The starting design, a helical minibinder of 73 residues, sat against the transcription elongation factor GreA from unclassified Candidatus Bipolaricaulota, mainly through its first two helices and the loop after them. All structures and binding effects described here were predicted, and however plausible, none was measured.

Target: MAQEILLTKEGYERNKAELERLEHRLYKEIPERLKEAKAHGGDLRENKEYIYLKEEQEFIEREVRRLRELLENARIISEDEIRADQVGIGTRVTLEDTETRTFETYTLVSPAEVDLLRNRIGIDSPVGEALMGHSRGETIVVQTPAGKLKYRILGIERG

Starting design: MSEQERQVARLFDEKAQELEEAERRGEDLNPIYRRYARFFGLYPGEAPRRILEERARENPYLRRFEELVRRAS

Here is the predicted structure of the unmutated complex.
Amino acid sequence: MAQEILLTKEGYERNKAELERLEHRLYKEIPERLKEAKAHGGDLRENKEYIYLKEEQEFIEREVRRLRELLENARIISEDEIRADQVGIGTRVTLEDTETRTFETYTLVSPAEVDLLRNRIGIDSPVGEALMGHSRGETIVVQTPAGKLKYRILGIERG
Amino acid sequence: MSEQERQVARLFDEKAQELEEAERRGEDLNPIYRRYARFFGLYPGEAPRRILEERARENPYLRRFEELVRRAS
Repeated sequence: MAQEILLTKEGYERNKAELERLEHRLYKEIPERLKEAKAHGGDLRENKEYIYLKEEQEFIEREVRRLRELLENARIISEDEIRADQVGIGTRVTLEDTETRTFETYTLVSPAEVDLLRNRIGIDSPVGEALMGHSRGETIVVQTPAGKLKYRILGIERG
Repeated sequence: MSEQERQVARLFDEKAQELEEAERRGEDLNPIYRRYARFFGLYPGEAPRRILEERARENPYLRRFEELVRRAS
């Protein structure tokens, strides 16, 4: 049985657009640049442009495969499945770290959509697991190898 | 290494730069180290520890962080 990957509509469209961009780079742009780099002759092991393009090609091949599989197995969560009164996939949660008195905002996503630089954390992460199902005003404790994190949930929005 | 694991590594590198800059300003580094514990809450499994161990080999600020993590209970 295929495993469904739950995405918001915005998440599906975002991943689809990224796949299209990467396919253009992989199948059009990089092959043309590799031909140009090889046309200079010489030892390819010392050709920095050729080496960097091959590395980029390998990275993009993996990302294209990942995104194709993600979109093929995706189920788009309807808006009525995203509740703003409790933490769940598709919610944006504002947290107060009660020890440092700093504020953090994360969007809870499926593991396949994790993007830490954009504050998208997986429901399978320690913080994500601890947040799931909780409501505004609650305090949670998260155990990590580096110690305990203690957060108060300040707000939950559809994300 | 996956794209998500590369993001973890980048987060460690960015915080090492923050530590270096704070040291240049003469600031106490311990509060900054304590805030970094959250990186272990943001990604599942052992990858954050593994990535930190690898980056700490060449970065003294991350080596000190790794030592603090090892001693946490």

Helix 1 laid Gln4, Gln7, Arg10 and Leu11 along the target loop from Val114 to Leu117. On helix 2, Arg38 paired with target Glu104, Leu42 rested against target Tyr106 and Ile121, and Gly41 shared a backbone hydrogen bond with target Val127. Binder Ala37, Phe40, Val69 and Ala72 gathered around the target loop bearing Pro145 and Ala146.

Round 1 made p.Arg38Leu, which was expected to help binding. Leucine gave up the salt bridge with target Glu104 but still lay against that residue, and also reached target Tyr151. These strands apparently suited a compact hydrophobic side chain better than a charged one. The variant became the parent, the design on which further mutations were made.

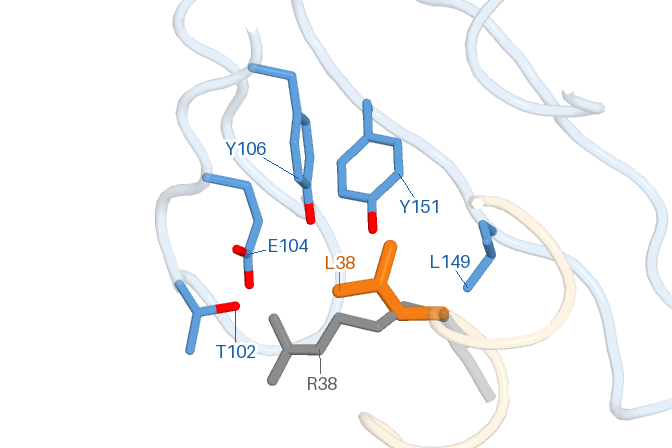
p.Arg38Leu, with the old side chain in gray, the new one in orange, and target residues including Glu104, Tyr106 and Tyr151 in blue. Here and below, any dashes link polar atoms that lie close in one sampled model; a bond that most other predictions lack is treated as absent in the text.

In round 2, p.Val8Trp/p.Leu11Tyr was expected to hurt greatly. On the parent's helix 1, Val8 only grazed target Leu116, while Leu11 nestled against target Leu116 and Leu117. The variant could not be placed reliably. Two aromatic rings may have crowded this patch, though neither was tested alone.

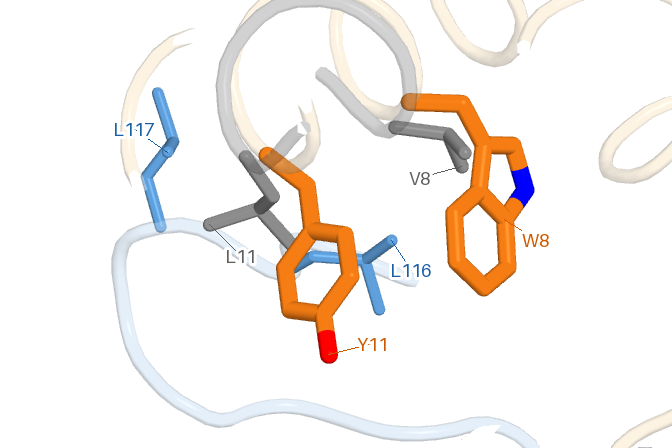
p.Val8Trp/p.Leu11Tyr overlaid on the parent's pose, beside target Leu116 and Leu117.

Round 3 brought p.Leu38Gln/p.Val69Lys, a pair expected to hurt severely. Leu38 had touched target Glu104 and Tyr151, and Val69, on helix 4, had covered target Pro145 and Ala146. No dependable binding arrangement emerged, plausibly because polar groups replaced hydrophobic ones at two contact points at once.

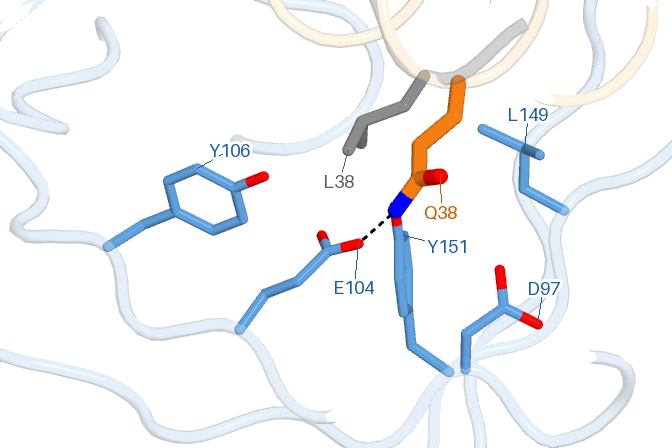
p.Leu38Gln among target Glu104, Tyr106, Leu149 and Tyr151.

The p.Tyr43Arg mutation of round 4 was expected to hurt badly. Tyr43, in the loop after helix 2, had leaned on target Leu116, and with arginine the binder's position became uncertain. A flexible, charged side chain was probably a poor substitute for a ring beside that leucine.

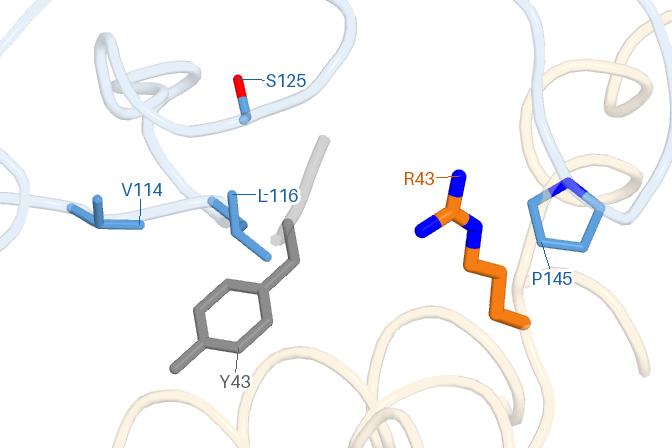
p.Tyr43Arg superimposed on the parent's pose, near target Val114, Leu116 and Ser125.

Round 5, p.Arg34Gln/p.Pro48Val, was expected to hurt. In the parent, Arg34 on helix 2 formed salt bridges with target Asp97 and Glu99 and touched Thr100, whereas glutamine held no lasting contact. Position 48 on helix 3 engaged the target in neither form. Binder Gln4 also lost its hydrogen bond to the target Pro111 backbone, and Pro44 left target Ser125. Lost charge pairing seemed the likeliest cause, although removing a proline could also have altered the fold.

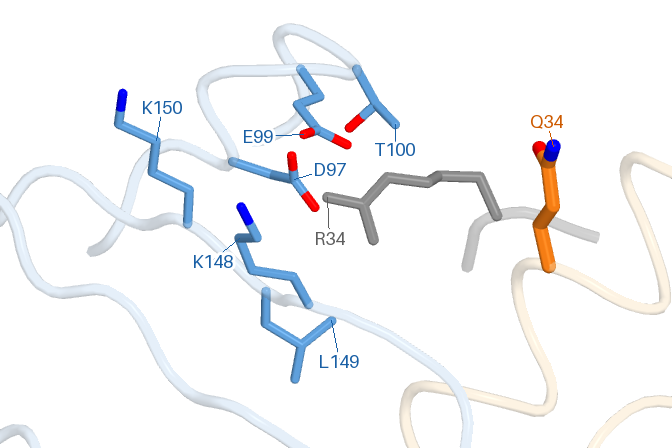
p.Arg34Gln with target Asp97, Glu99 and Thr100.

In round 6, p.Pro44Asp was expected to hurt by a wide margin. The loop proline had rested on target Asp124 and Ser125, and the variant found no convincing fit. Repulsion between the new carboxylate and target Asp124 was a reasonable explanation.

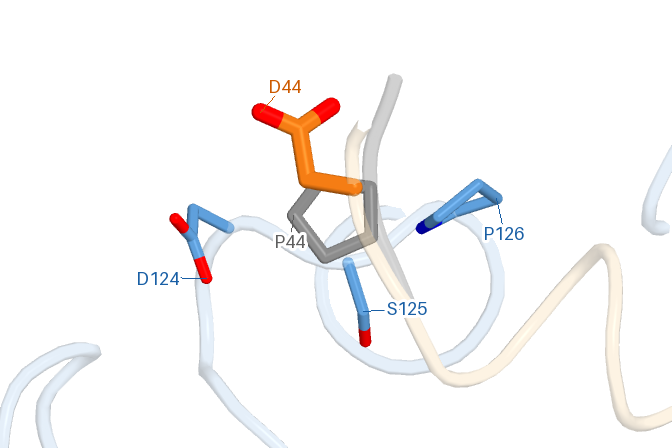
p.Pro44Asp next to target Asp124, Ser125 and Pro126.

Round 7 tested p.Ala37Gln, which was expected to make little difference. On helix 2, glutamine kept alanine's contact with target Ala146 and added a hydrogen bond to its backbone. That bond may only have repaid the cost of taking an amide out of water. The parent stayed as it was.

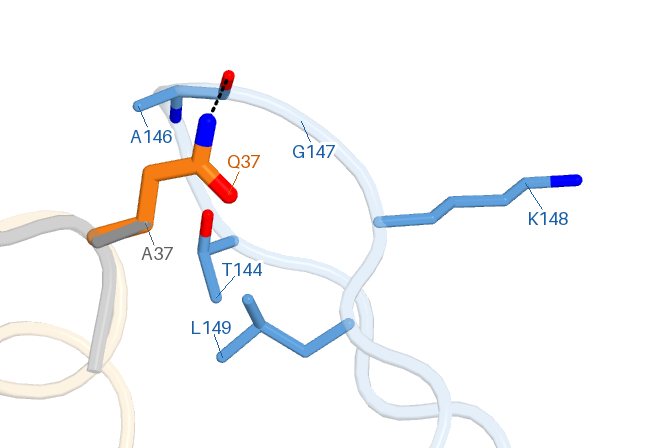
p.Ala37Gln beside target Thr144, Ala146, Gly147 and Leu149.

Together, the mutations of round 8, p.Leu11His/p.Ala37Gly, were expected to hurt heavily. Leu11 had met target Leu116 and Leu117, and Ala37 target Ala146, but the variant had no trustworthy placement. Histidine offers less hydrophobic surface and glycine tends to loosen helices, so either could have been responsible.

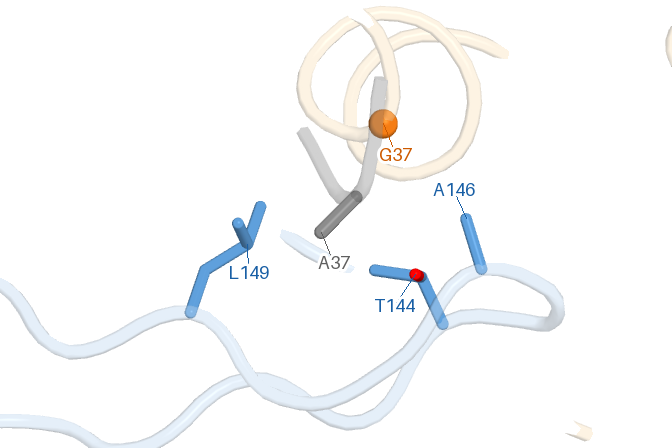
p.Ala37Gly near target Thr144, Ala146 and Leu149.

Round 9 introduced p.Gln4Arg, and this was expected to hurt sharply. Gln4 had touched target Val114 and hydrogen-bonded to the Pro111 backbone. Arginine kept the first contact, lost the bond and brought its positive charge near target Arg66. Repulsion there probably outweighed the contacts that helix 2 gained with target Asp97, Thr100 and Leu149.

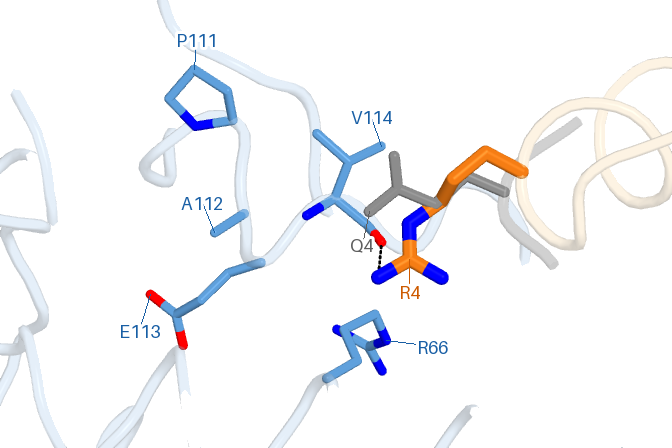
p.Gln4Arg with target Arg66, Pro111 and Val114.

For round 10, the combination p.Gln4Val/p.Leu38Tyr was expected to hurt. Val4 lay against target Val114 and Leu116, but its side chain could not hydrogen-bond to Pro111. Tyr38 touched target Leu149 in place of Glu104 and Tyr151, and binder Ala37 came away from target Ala146. The missing bond, the bulkier ring or both may have mattered.

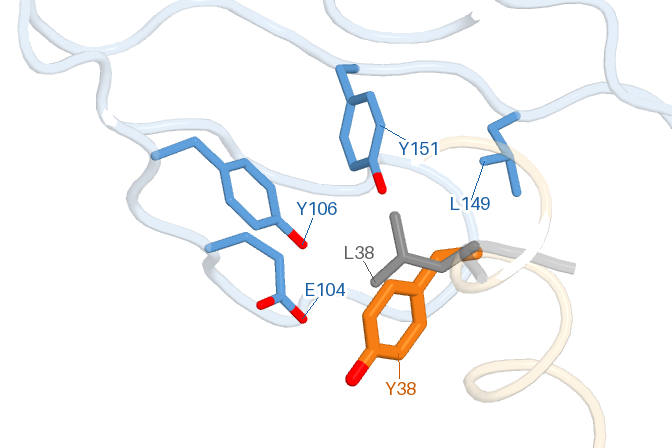
p.Leu38Tyr among target Glu104, Tyr106, Leu149 and Tyr151.

Round 11 combined p.Leu11Met/p.Arg34Asp and was expected to hurt a great deal. The binder could no longer be positioned with confidence. Aspartate put a negative charge where Arg34 had paired with target Asp97 and Glu99, a likely source of repulsion. Its effect could not be separated from replacing Leu11 against target Leu116 and Leu117.

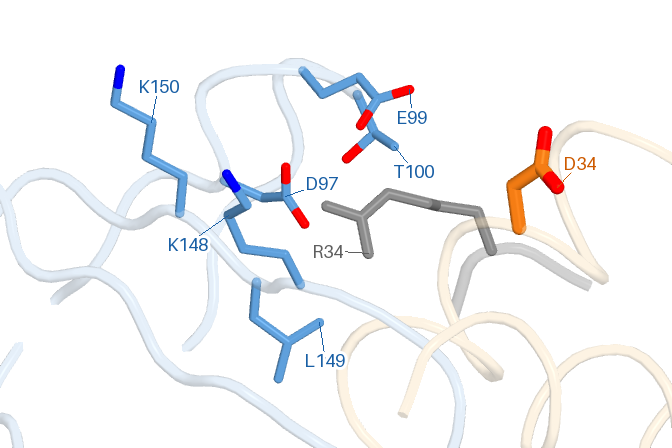
p.Arg34Asp overlaid on the parent's pose, near target Asp97, Glu99 and Thr100.

In round 12, p.Tyr36Met/p.Ala37Gln was expected to help. Gln37 hydrogen-bonded to the target Ala146 backbone and extended to Leu149, while neither tyrosine nor methionine at binder position 36 kept any hold on the target. Binder Leu38, Arg49 and Ala72 gained contact with target Leu149, Pro145 and Ala146, respectively, and Phe40 lost Ala146. Since p.Ala37Gln alone had been neutral on the same parent, the gain appeared to need Met36, perhaps through a shift in how helix 2 settled. Both mutations entered the parent.

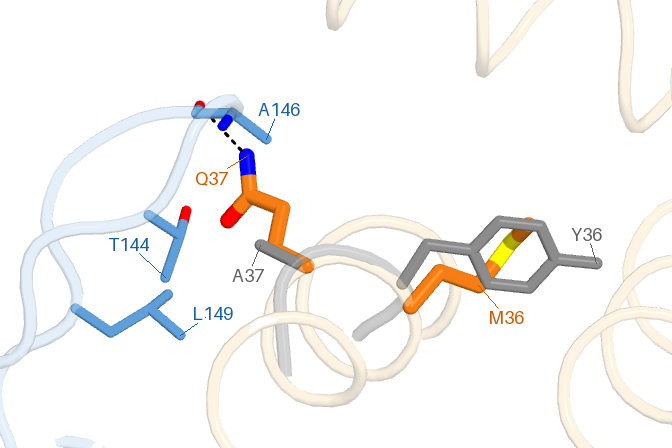
p.Tyr36Met/p.Ala37Gln with target Thr144, Ala146 and Leu149.

The p.Phe39Ile mutation in round 13 was expected to help. Neither side chain at this helix 2 position consistently touched the target, so any benefit was presumably indirect. Earlier in the helix, Asn30 gained a hydrogen bond to target Glu99, Pro31 met target Thr100, and Arg35 bonded to the target Phe103 backbone. This variant took over as parent.

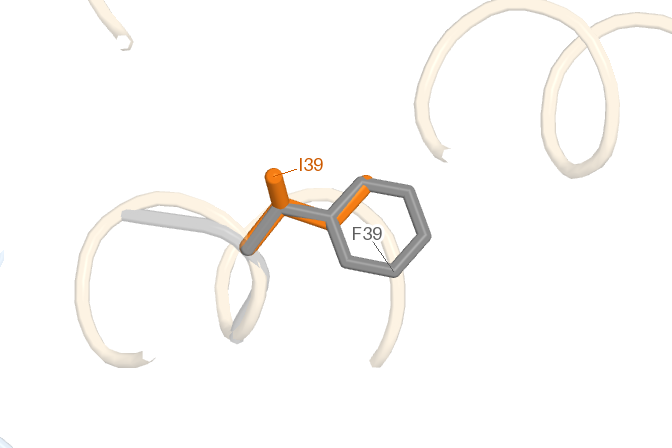
p.Phe39Ile, with no target residue near enough to be drawn.

Round 14 made p.Arg49Trp, expected neither to help nor to hurt appreciably. Arg49 on helix 3 had touched target Pro145, whereas tryptophan found no regular partner, suggesting that the contact was dispensable. The mutation was not kept.

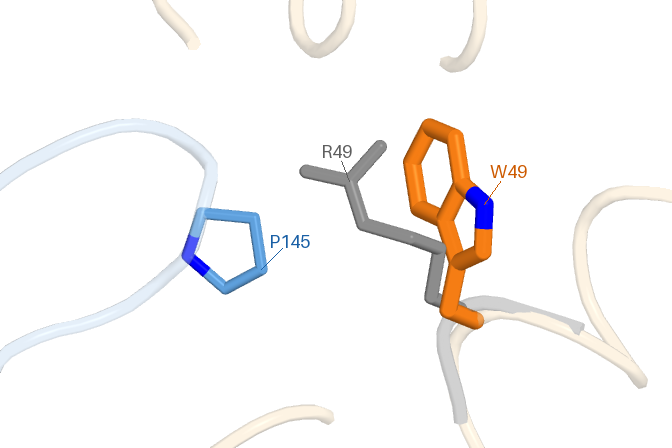
p.Arg49Trp near target Pro145.

In round 15, p.Leu42Tyr was expected to hurt severely. Leu42 had fitted against target Tyr106 and Ile121. Tyrosine kept Ile121 but left Tyr106, spreading over target Val114, Leu116, Ser125 and Val127 and hydrogen-bonding to the Gly122 backbone. Although binder Gln7, Leu11 and Pro31 gained contacts, Gln4 lost its grip on target Pro111 and Val114. The larger, more polar side chain seemingly did not fit the leucine's site and disturbed helix 1.

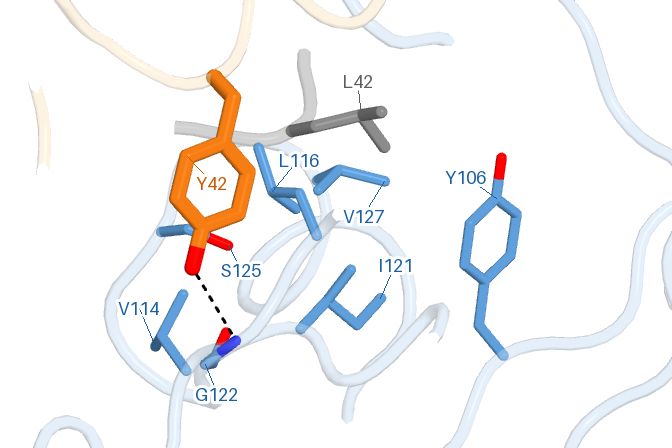
p.Leu42Tyr among target Tyr106, Leu116, Ile121, Gly122 and Val127.

Little change was expected from p.Arg35Met in round 16. Methionine lay against target Glu104, giving up arginine's salt bridge to it and the hydrogen bond to target Phe103, and binder Leu38 lost touch with Glu104. Those polar contacts apparently offered little net advantage. The parent retained Arg35.

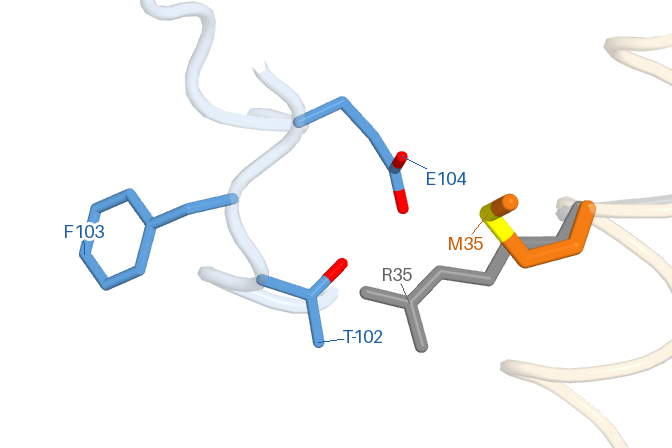
p.Arg35Met beside target Thr102, Phe103 and Glu104.

Round 17 tried p.Pro44Tyr, which was expected to leave binding about the same. Tyrosine stayed on target Asp124 but not Ser125. Binder Tyr43 picked up target Leu116, while Gln4 lost its bond to target Pro111 and Pro31 left target Thr100. The mutation was not carried forward, but it suggested that aspartate's effect at this position owed more to charge than to the loss of proline.

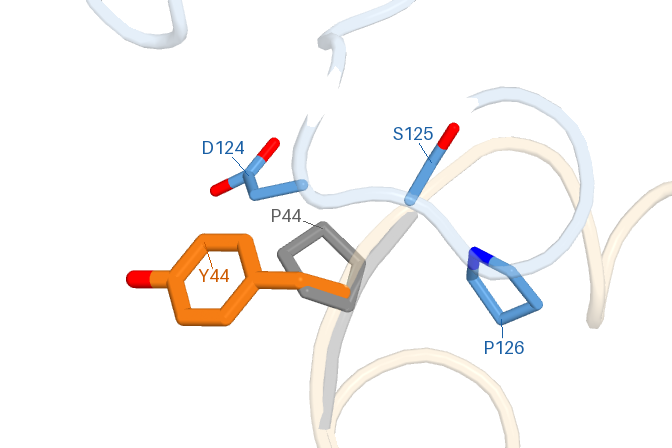
p.Pro44Tyr next to target Asp124, Ser125 and Pro126.

The best design overall was the parent from round 13, carrying p.Tyr36Met/p.Ala37Gln/p.Arg38Leu/p.Phe39Ile. Together these mutations were expected to help greatly relative to the start, and the interface was modelled with confidence.

Final design: MSEQERQVARLFDEKAQELEEAERRGEDLNPIYRRMQLIFGLYPGEAPRRILEERARENPYLRRFEELVRRAS

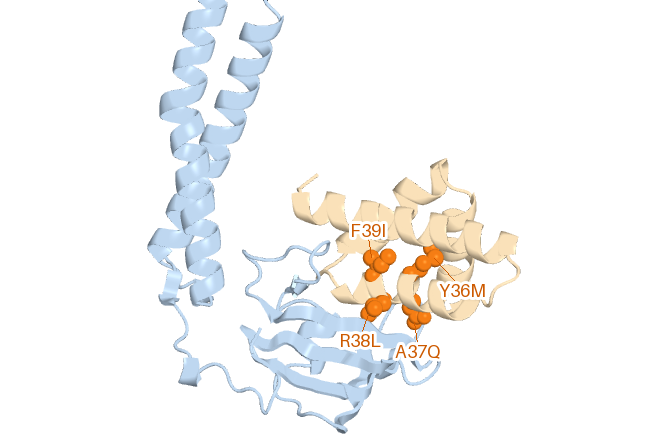
The whole final complex, with the target pale blue, the binder pale orange, and the side chains of p.Tyr36Met/p.Ala37Gln/p.Arg38Leu/p.Phe39Ile as orange spheres.

The predictions favored an interface built on helix 2, with medium-sized aliphatic side chains facing the target's strands: Leu38 against Glu104, Tyr106, Leu149 and Tyr151, and Leu42 against Tyr106 and Ile121. Around these lay the Gly41 backbone bond to target Val127, a positive Arg34 facing target Asp97 and Glu99, and Gln37, which in the final model hydrogen-bonded to target Thr144 and Gly147. Met36, in company with Gln37, and Ile39 were preferred to aromatic residues despite lacking direct contacts. Along the target loop from Pro111 to Leu117, the favored design had neutral hydrogen-bonding side chains at Gln4 and Gln7 and a hydrophobic Leu11. Binder positions 35, 44 and 49 each tolerated a substitution.

The predictions disfavored like charges near target Arg66 and Asp124, arginine at binder position 43, and tyrosine at 42. On the weaker evidence of paired mutations, they also disfavored removing the positive charge at binder position 34, aromatic bulk at 8, 11 and 38, and polar replacements at 11, 38 and 69.